# Side-chain substitutions in an antibody Fv against ribosomal protein uL18

The site on large ribosomal subunit protein uL18 from the Patescibacteria group mixes two kinds of chemistry. Its helices and loops place isoleucines among arginine, lysine and glutamate, so a binder must cover nonpolar surface without stranding charges away from water or a partner.

Target sequence: MIHQVTIKQRRSKRVARIRAALVGSVRRPRLAIFRSHRSLYGQLIDDEKQITIGSVKTGGTNTASGSALGTSIIDLCRKKKIKQLIFDRGGYKYHGVIKQVADTVREGGIIV

Starting antibody Fv: VH: EVTLKESGPALVKPTQTLTLTCTFSGFSLALDNGSVGWIRQPPGKALEWLANILLSNLKDYNPSLKNRLTISKDTSKNQVVLTMTNMDPVDTATYYCARLREGYFDVWGQGTMVTVSS VL: DIQMTQSPSSLSASVGDRVTITCLASEDIYKRLAWYQQKPGKAPKLLIYAADKLQSGVPSRFSGSGSGTDYTLTISSLQPEDFATYYCQQYLGFSSTFGGGTKVEIK

Co-folded model of the target and the binder:
Amino acid sequence: MIHQVTIKQRRSKRVARIRAALVGSVRRPRLAIFRSHRSLYGQLIDDEKQITIGSVKTGGTNTASGSALGTSIIDLCRKKKIKQLIFDRGGYKYHGVIKQVADTVREGGIIV
Amino acid sequence: EVTLKESGPALVKPTQTLTLTCTFSGFSLALDNGSVGWIRQPPGKALEWLANILLSNLKDYNPSLKNRLTISKDTSKNQVVLTMTNMDPVDTATYYCARLREGYFDVWGQGTMVTVSS
Amino acid sequence: DIQMTQSPSSLSASVGDRVTITCLASEDIYKRLAWYQQKPGKAPKLLIYAADKLQSGVPSRFSGSGSGTDYTLTISSLQPEDFATYYCQQYLGFSSTFGGGTKVEIK
Repeated sequence: MIHQVTIKQRRSKRVARIRAALVGSVRRPRLAIFRSHRSLYGQLIDDEKQITIGSVKTGGTNTASGSALGTSIIDLCRKKKIKQLIFDRGGYKYHGVIKQVADTVREGGIIV
Repeated sequence: EVTLKESGPALVKPTQTLTLTCTFSGFSLALDNGSVGWIRQPPGKALEWLANILLSNLKDYNPSLKNRLTISKDTSKNQVVLTMTNMDPVDTATYYCARLREGYFDVWGQGTMVTVSS
Repeated sequence: DIQMTQSPSSLSASVGDRVTITCLASEDIYKRLAWYQQKPGKAPKLLIYAADKLQSGVPSRFSGSGSGTDYTLTISSLQPEDFATYYCQQYLGFSSTFGGGTKVEIK
């Protein structure tokens, strides 16, 4: 039968469109967010050099997990002396857990 | 209404350790944006930032004082504690705690004067 | 460390005057700057955050401006209650520096 565009394929197309508009640098890396069934992931990416500066993961996908991921991102930024990020919501809507990650990072003094 | 109040000794001898406590009212360190900073002001001089503690328990210290400062919080008592070791007469100042928002301080305690002398 | 140079250190002005106070950062602080008012014997009070955002309850005669390294606090029409010392604060990243203060006195 006709194979419809899957949820994964639609999200991948949204991510590609977002990436075209967002370019991370060493001074202001792109924070890319991924969400699996059981985990949240964040990567700090220097798109200009095509380098992943670092990555973090937390168990769970609820609001508390969003805060935990945000805390890990703050810690990574402190270790790498990064004070600014471009927030890339990864094709997810900006509310709930994704918003909680960004809010937590901002409370850590990082420009998002 | 959020308020903060500093408490601790008014007089400290040189070389002693200063311990200051910040107690909150109208605000929960466990349930709200419970980030706190400490700032001091020597008589007639400018404000000097000392330390921050975030809701996430991450901590930042003034680099010039880093080896002398420890900040911690007790969410069950709604308190933040600042410890400063090896006090010297130049550390005589009014010490403030304040609620931290993204790096700036939107609500301040009244301050507590600490004199360091023999 | 980011140094903050605040000027002038003091000024005299009359009620109704327009007053400007300047803070210069040693490097770009990306509008992570706050302004505080302090009256004798009192704790500081937040006026402006993020360089140009007015804190709730602060009169609209106070305004902030600037970007990069150069920042200004303006009082459009000085009132009797505005005679105080003013401080800027940079809060970029994981540390903070206050300016040296500007004492605004009655002429």

Residues are numbered sequentially along each chain, not by an antibody convention. Every structure and outcome here is a computer prediction, and none is a laboratory measurement. Each mutant is compared with the parent sequence, meaning the best design up to that point.

## Heavy-chain D60F

Heavy-chain Asp60, in CDR-H2, forms a salt bridge with target Arg78. With phenylalanine there, computed binding is essentially unchanged, and the parent sequence stays. The ring only grazes target Ile74, Arg78 and Gly108, but hydrogen bonds appear elsewhere, to target Arg78, Gln84 and Gly109, and may offset the lost charge pair.

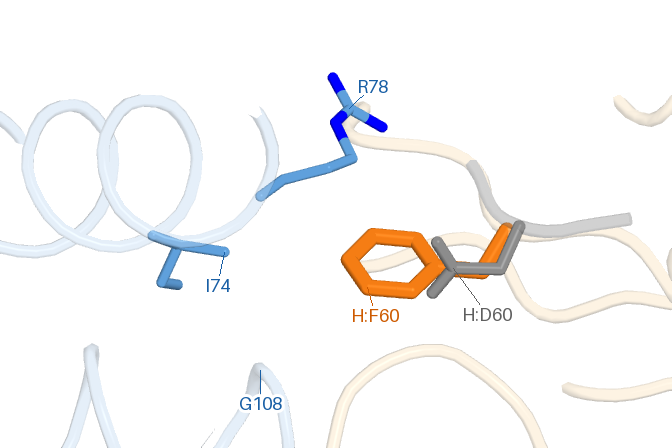
Heavy-chain D60F near target Ile74, Arg78 and Gly108, with the old side chain gray, the new one orange and target residues blue. In every panel, a dashed line is a polar contact in that particular model; the text counts only contacts that most of the models share.

## Light-chain F94Y

Light-chain Phe94, in CDR-L3, rests against target Arg78 and Ile110, and tyrosine adds only a hydroxyl. Computed binding goes down sharply. No reliable complex is predicted, so there are no new contacts to inspect, but the ring may occupy a snug spot with no room or partner for a polar tip.

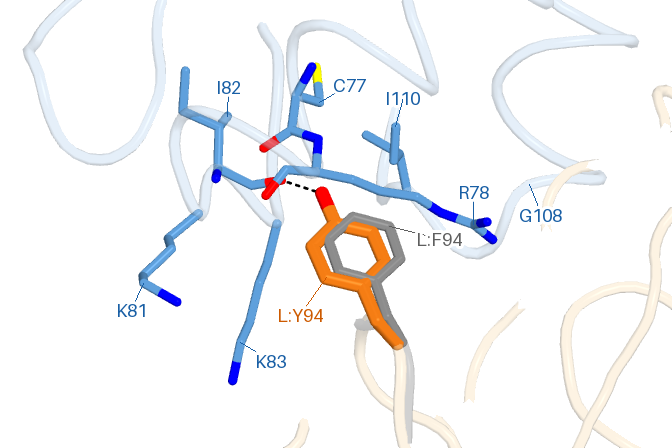
Light-chain F94Y among target Cys77, Arg78, Ile82, Lys83 and Ile110.

## Heavy-chain L54Y with light-chain R32W and F94E

Heavy-chain Leu54 (CDR-H2) brushes target Arg78, Glu107 and Gly108. Light-chain Arg32 (CDR-L1) lies on target Ile111, and light-chain Phe94 on target Arg78 and Ile110. Replacing all three sends computed binding far down and leaves the Fv's placement uncertain. A carboxylate in place of the phenyl ring is a plausible cause, though its effect cannot be separated from those of the added aromatics.

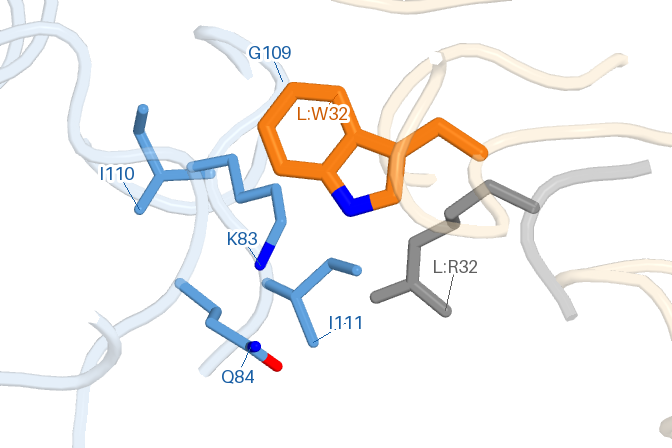
Light-chain R32W near target Lys83, Gln84 and Ile111.

## Heavy-chain L58I with light-chain Y30R and F94I

Heavy-chain Leu58 (CDR-H2) contacts target Thr71, Ile74 and Arg78, while light-chain Tyr30 (CDR-L1) covers target Gln84 and Ile111. This mutant replaces both, along with light-chain Phe94 beside target Arg78 and Ile110. Computed binding goes down steeply, and no dependable structure emerges. Losing two aromatic rings may strip away too much packing, but no substitution is isolated.

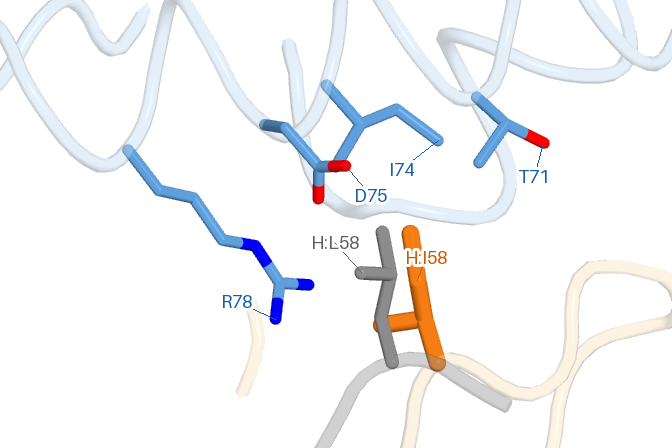
Heavy-chain L58I beside target Thr71, Ile74, Asp75 and Arg78.

## Heavy-chain E102Y

Heavy-chain Glu102, in CDR-H3, lies against target Arg106 and Glu107, close to the latter's negative charge. Tyrosine removes that like-charge pairing. Computed binding goes down by a wide margin, with no well-defined complex. Attraction to target Arg106 may outweigh the repulsion, or the ring may not fit.

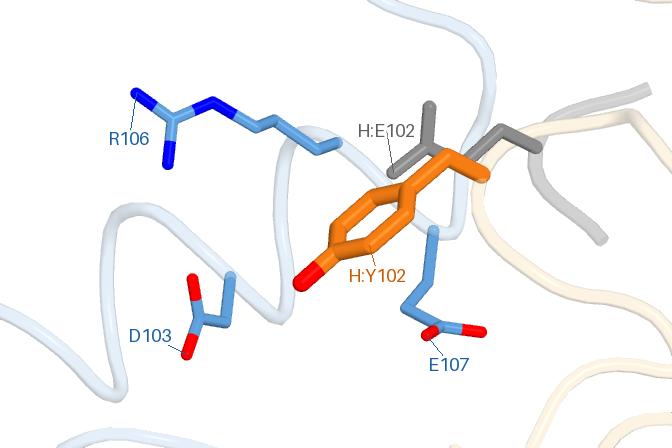
Heavy-chain E102Y near target Asp103, Arg106 and Glu107.

## Heavy-chain L55F

Heavy-chain Leu55, in CDR-H2, makes no consistent contact with the target. With phenylalanine, computed binding goes up, and this mutant becomes the parent sequence. The ring settles against target Thr104 and Glu107, probably because its longer, flatter side chain spans a gap that leucine leaves open.

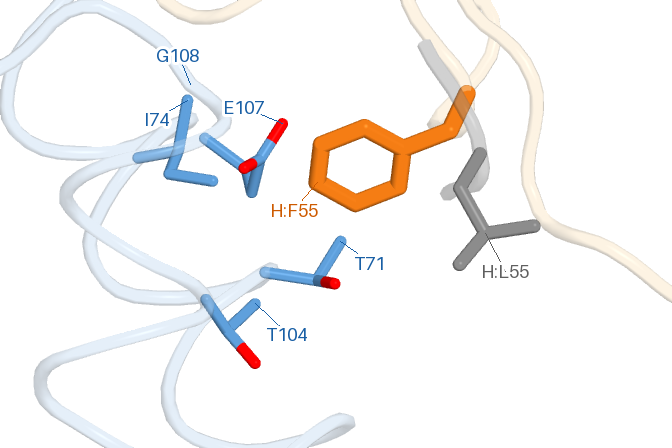
Heavy-chain L55F near target Ile74, Thr104 and Glu107.

## Heavy-chain L58Y

In the new parent sequence, heavy-chain Leu58 touches target Ile74 and Arg78. Computed binding goes down when tyrosine replaces it. The ring keeps those contacts, reaches target Thr71 and hydrogen-bonds to target Asp75, so the contacts alone do not explain the loss. Accommodating the extra bulk may carry a cost.

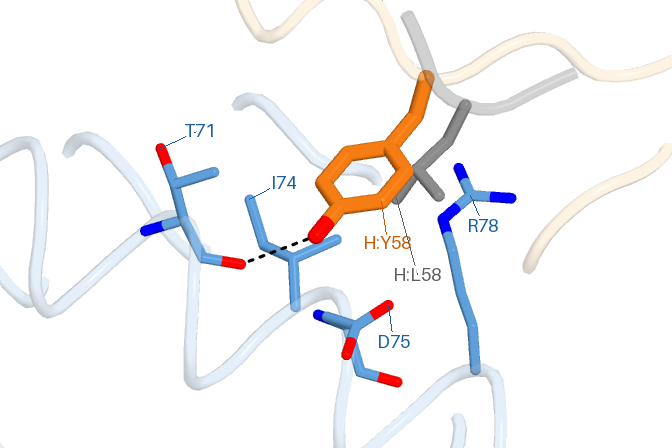
Heavy-chain L58Y beside target Thr71, Ile74, Asp75 and Arg78.

## Heavy-chain L58E

Glutamate now replaces the same leucine over target Ile74 and Arg78. Computed binding goes far down, and the Fv has no reliable placement. Although the arginine could offer a salt bridge, a carboxylate is probably ill suited to a position between nonpolar Ile74 and acidic Asp75 of the target.

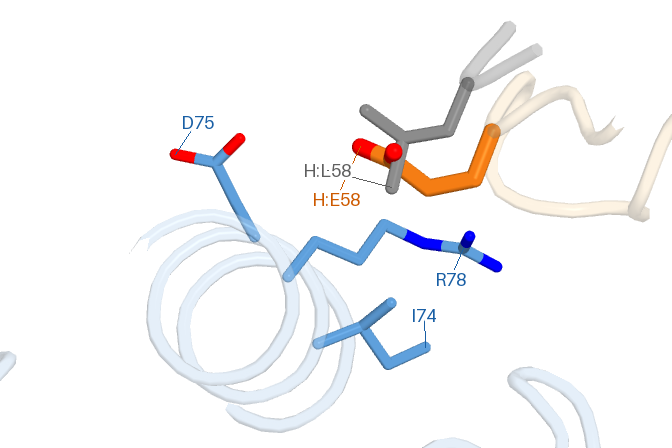
Heavy-chain L58E beside target Ile74, Asp75 and Arg78.

## Heavy-chain E102N

Asparagine puts a shorter, neutral side chain where heavy-chain Glu102 meets target Arg106 and Glu107. Computed binding goes down heavily, without a trustworthy structure. Since a small amide and a large ring both fare badly, bulk alone is an unlikely explanation. Glutamate's charge or particular reach probably matters.

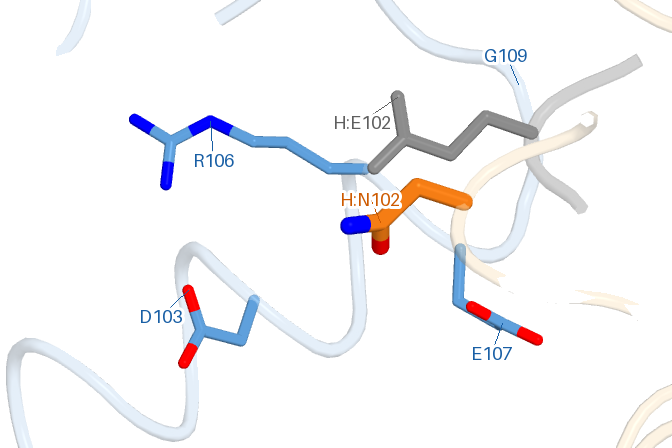
Heavy-chain E102N near target Asp103, Arg106 and Glu107.

## Heavy-chain D60L

This substitution exchanges heavy-chain Asp60, the salt-bridge partner of target Arg78, for leucine. Computed binding goes down. Leucine only skims target Arg78 and Gly108, and heavy-chain Leu58 loses its contact with that arginine. Small gains elsewhere apparently fail to repay the lost salt bridge.

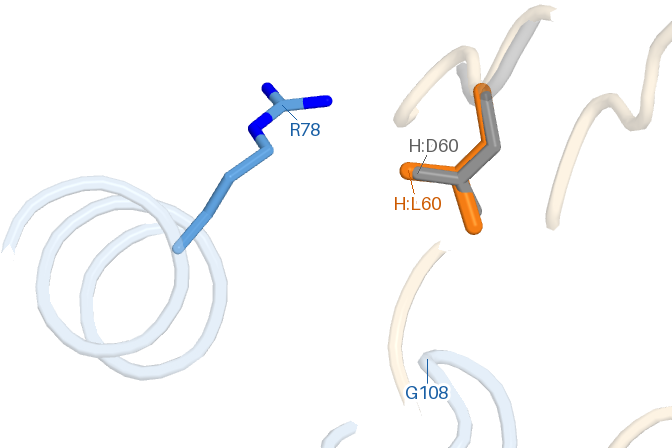
Heavy-chain D60L near target Arg78 and Gly108, with the old binder laid onto the new pose.

## Light-chain L92F

Light-chain Leu92, in CDR-L3, leans on target Lys83. Computed binding goes up with phenylalanine, which joins heavy-chain L55F in the parent sequence. The ring retains target Lys83 and extends over Gln84 and Ile111, suggesting that a broad aromatic face covers these neighbouring loops better than leucine does.

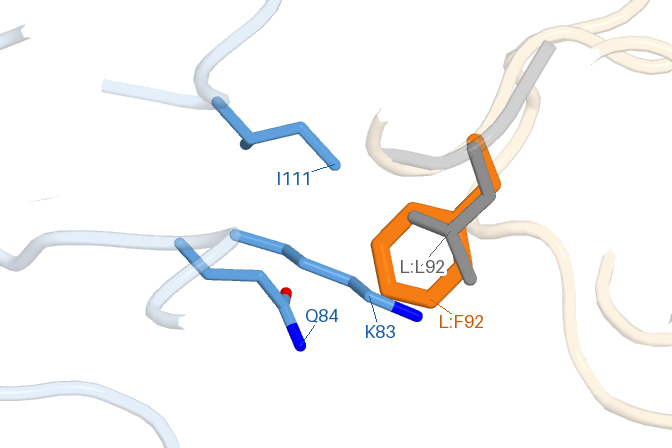
Light-chain L92F against target Lys83, Gln84 and Ile111.

## Heavy-chain F55Q with light-chain Y30S and G93E

Heavy-chain Phe55 now contacts target Ile74, Thr104 and Glu107. Light-chain Tyr30 covers target Gln84 and Ile111, and light-chain Gly93 (CDR-L3) lightly touches target Lys83 and Gly109. With all three replaced, computed binding goes down sharply and the complex is poorly defined. Lost aromatic packing and crowding at the former glycine could each contribute.

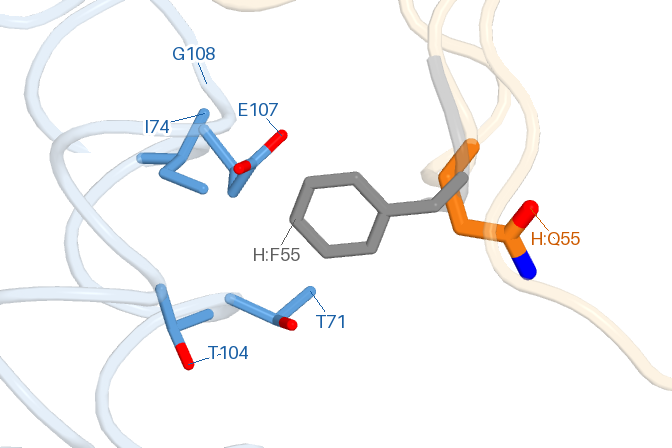
Heavy-chain F55Q near target Ile74, Thr104 and Glu107.

## Heavy-chain D60F with light-chain Y30N and R32Q

Heavy-chain Asp60 pairs with target Arg78, while light-chain Tyr30 and Arg32 share target Ile111, the tyrosine also covering target Gln84. In this mutant, computed binding goes a long way down. Contacts nevertheless persist: the phenylalanine lies on Arg78, both new amides touch Ile111, and the asparagine hydrogen-bonds to Gln84. Because D60F alone is neutral in the starting design, suspicion falls on the smaller light-chain residues, which may cover the isoleucine less fully.

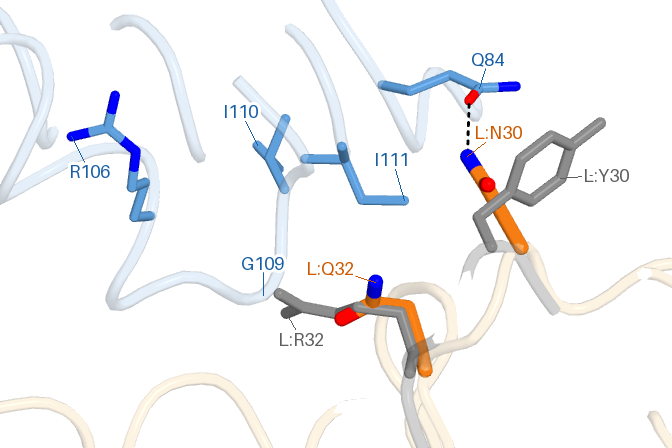
Light-chain Y30N and R32Q near target Gln84, Arg106 and Ile111.

## Heavy-chain L58V

Heavy-chain Leu58, which touches target Ile74 and Asp75 in the current parent sequence, is shortened to valine. Computed binding holds about level, and leucine is retained. Valine contacts target Arg78 instead, suggesting that this position tolerates some variation among compact aliphatic side chains.

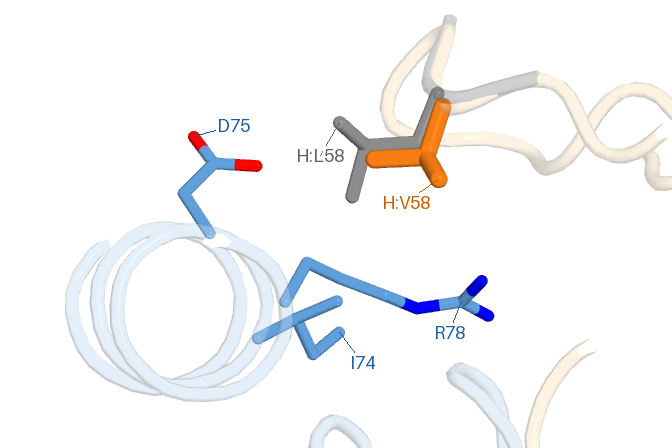
Heavy-chain L58V beside target Ile74, Asp75 and Arg78.

## Heavy-chain S56T, D60F and L100A

In the heavy chain, Ser56 (CDR-H2) grazes target Thr71, Asp60 pairs with target Arg78, and Leu100 (CDR-H3) has no stable target contact. Computed binding goes up with the three substitutions, and all enter the parent sequence.

Heavy-chain Phe60 lies against target Arg78 and Gly108, while the new threonine and alanine touch the target only lightly. In CDR-H1, heavy-chain Asn33 and Ser35 gain hydrogen bonds to target Gln100 and Glu107, respectively, and the charge of heavy-chain Glu102 is no longer close to that glutamate. Trimming the leucine may let the loops settle differently, but the gain belongs to the combination.

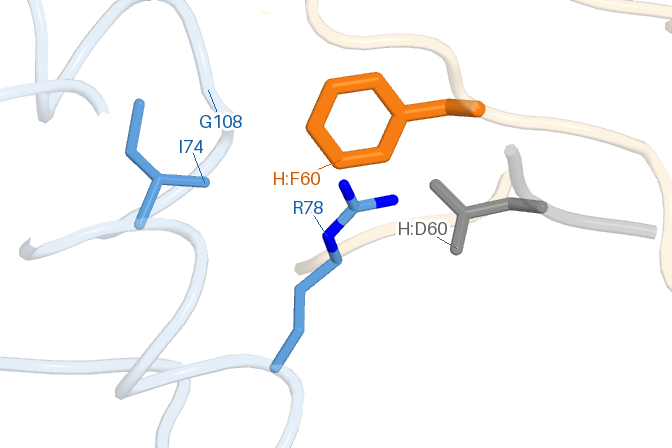
Heavy-chain D60F near target Ile74, Arg78 and Gly108.

## Heavy-chain S35F

Heavy-chain Ser35 sits against target Glu107 and hydrogen-bonds to it. On substitution with phenylalanine, computed binding goes down. The ring makes only glancing contact, while heavy-chain Phe55 and Phe60 lose their packing against target Glu107 and Arg78, respectively. The likely cost is a missing hydroxyl together with bulk that unsettles nearby contacts.

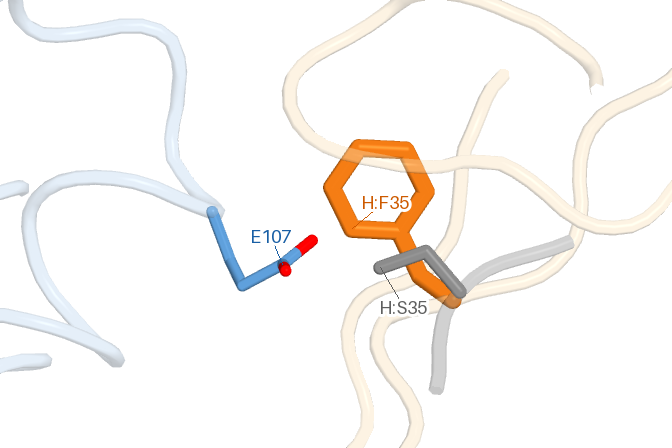
Heavy-chain S35F beside target Glu107.

## Light-chain R32G

Light-chain Arg32 rests on target Ile111, and glycine removes its side chain entirely. Computed binding goes down, so the arginine stays. Glycine makes no lasting contact, and light-chain Phe94 loses its packing against target Ile82. The arginine's long side chain probably helps cover this nonpolar patch.

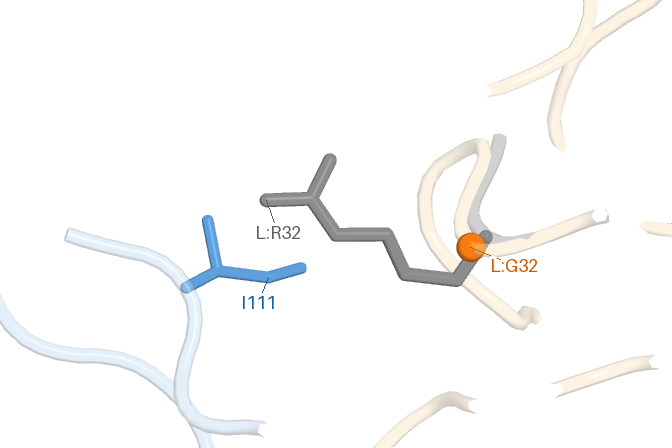
Light-chain R32G beside target Ile111.

## The resulting design and what the target favors

The best design carries heavy-chain L55F, S56T, D60F and L100A with light-chain L92F. Relative to the start, its computed binding goes up substantially, and its interface is predicted with confidence.

Final sequence: VH: EVTLKESGPALVKPTQTLTLTCTFSGFSLALDNGSVGWIRQPPGKALEWLANILFTNLKFYNPSLKNRLTISKDTSKNQVVLTMTNMDPVDTATYYCARAREGYFDVWGQGTMVTVSS VL: DIQMTQSPSSLSASVGDRVTITCLASEDIYKRLAWYQQKPGKAPKLLIYAADKLQSGVPSRFSGSGSGTDYTLTISSLQPEDFATYYCQQYFGFSSTFGGGTKVEIK

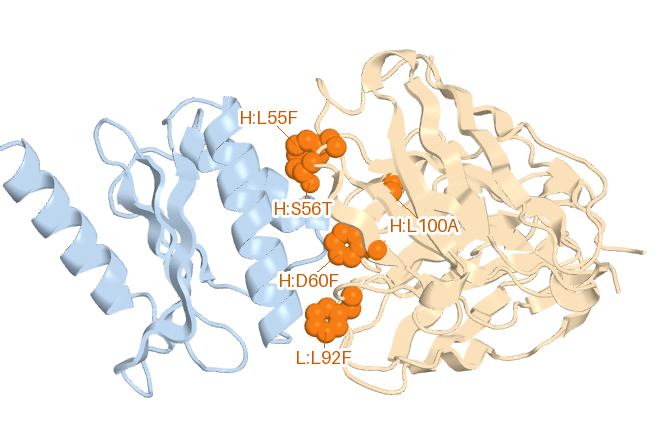
The whole final complex, with the target pale blue, the binder pale orange and side chains that differ from the start as orange spheres.

On the light-chain side, the predictions favor broad aromatic cover of the target's loops. Light-chain Phe94 fits among target Cys77, Arg78, Ile82, Lys83 and Ile110. Light-chain Phe92, Tyr30 and the long Arg32 gather around target Ile111, and light-chain Gly93 makes a backbone hydrogen bond with target Gly109.

Along the helices, they favor heavy-chain Phe55 against target Thr104 and Glu107, and leucine or valine at heavy-chain position 58. They also favor the small hydroxyl side chain of heavy-chain Ser35 facing target Glu107, and heavy-chain Glu102 beside target Arg106. Heavy-chain position 60 can meet target Arg78 with either aspartate or phenylalanine, the ring coming out ahead only alongside heavy-chain S56T and L100A.

The predictions argue against adding a hydroxyl to light-chain Phe94 or removing the side chain of light-chain Arg32. In the heavy chain, they disfavor a bulky ring at position 35, tyrosine or an acid at 58, leucine at 60, and exchanging Glu102 for tyrosine or asparagine merely to relieve an apparent charge clash.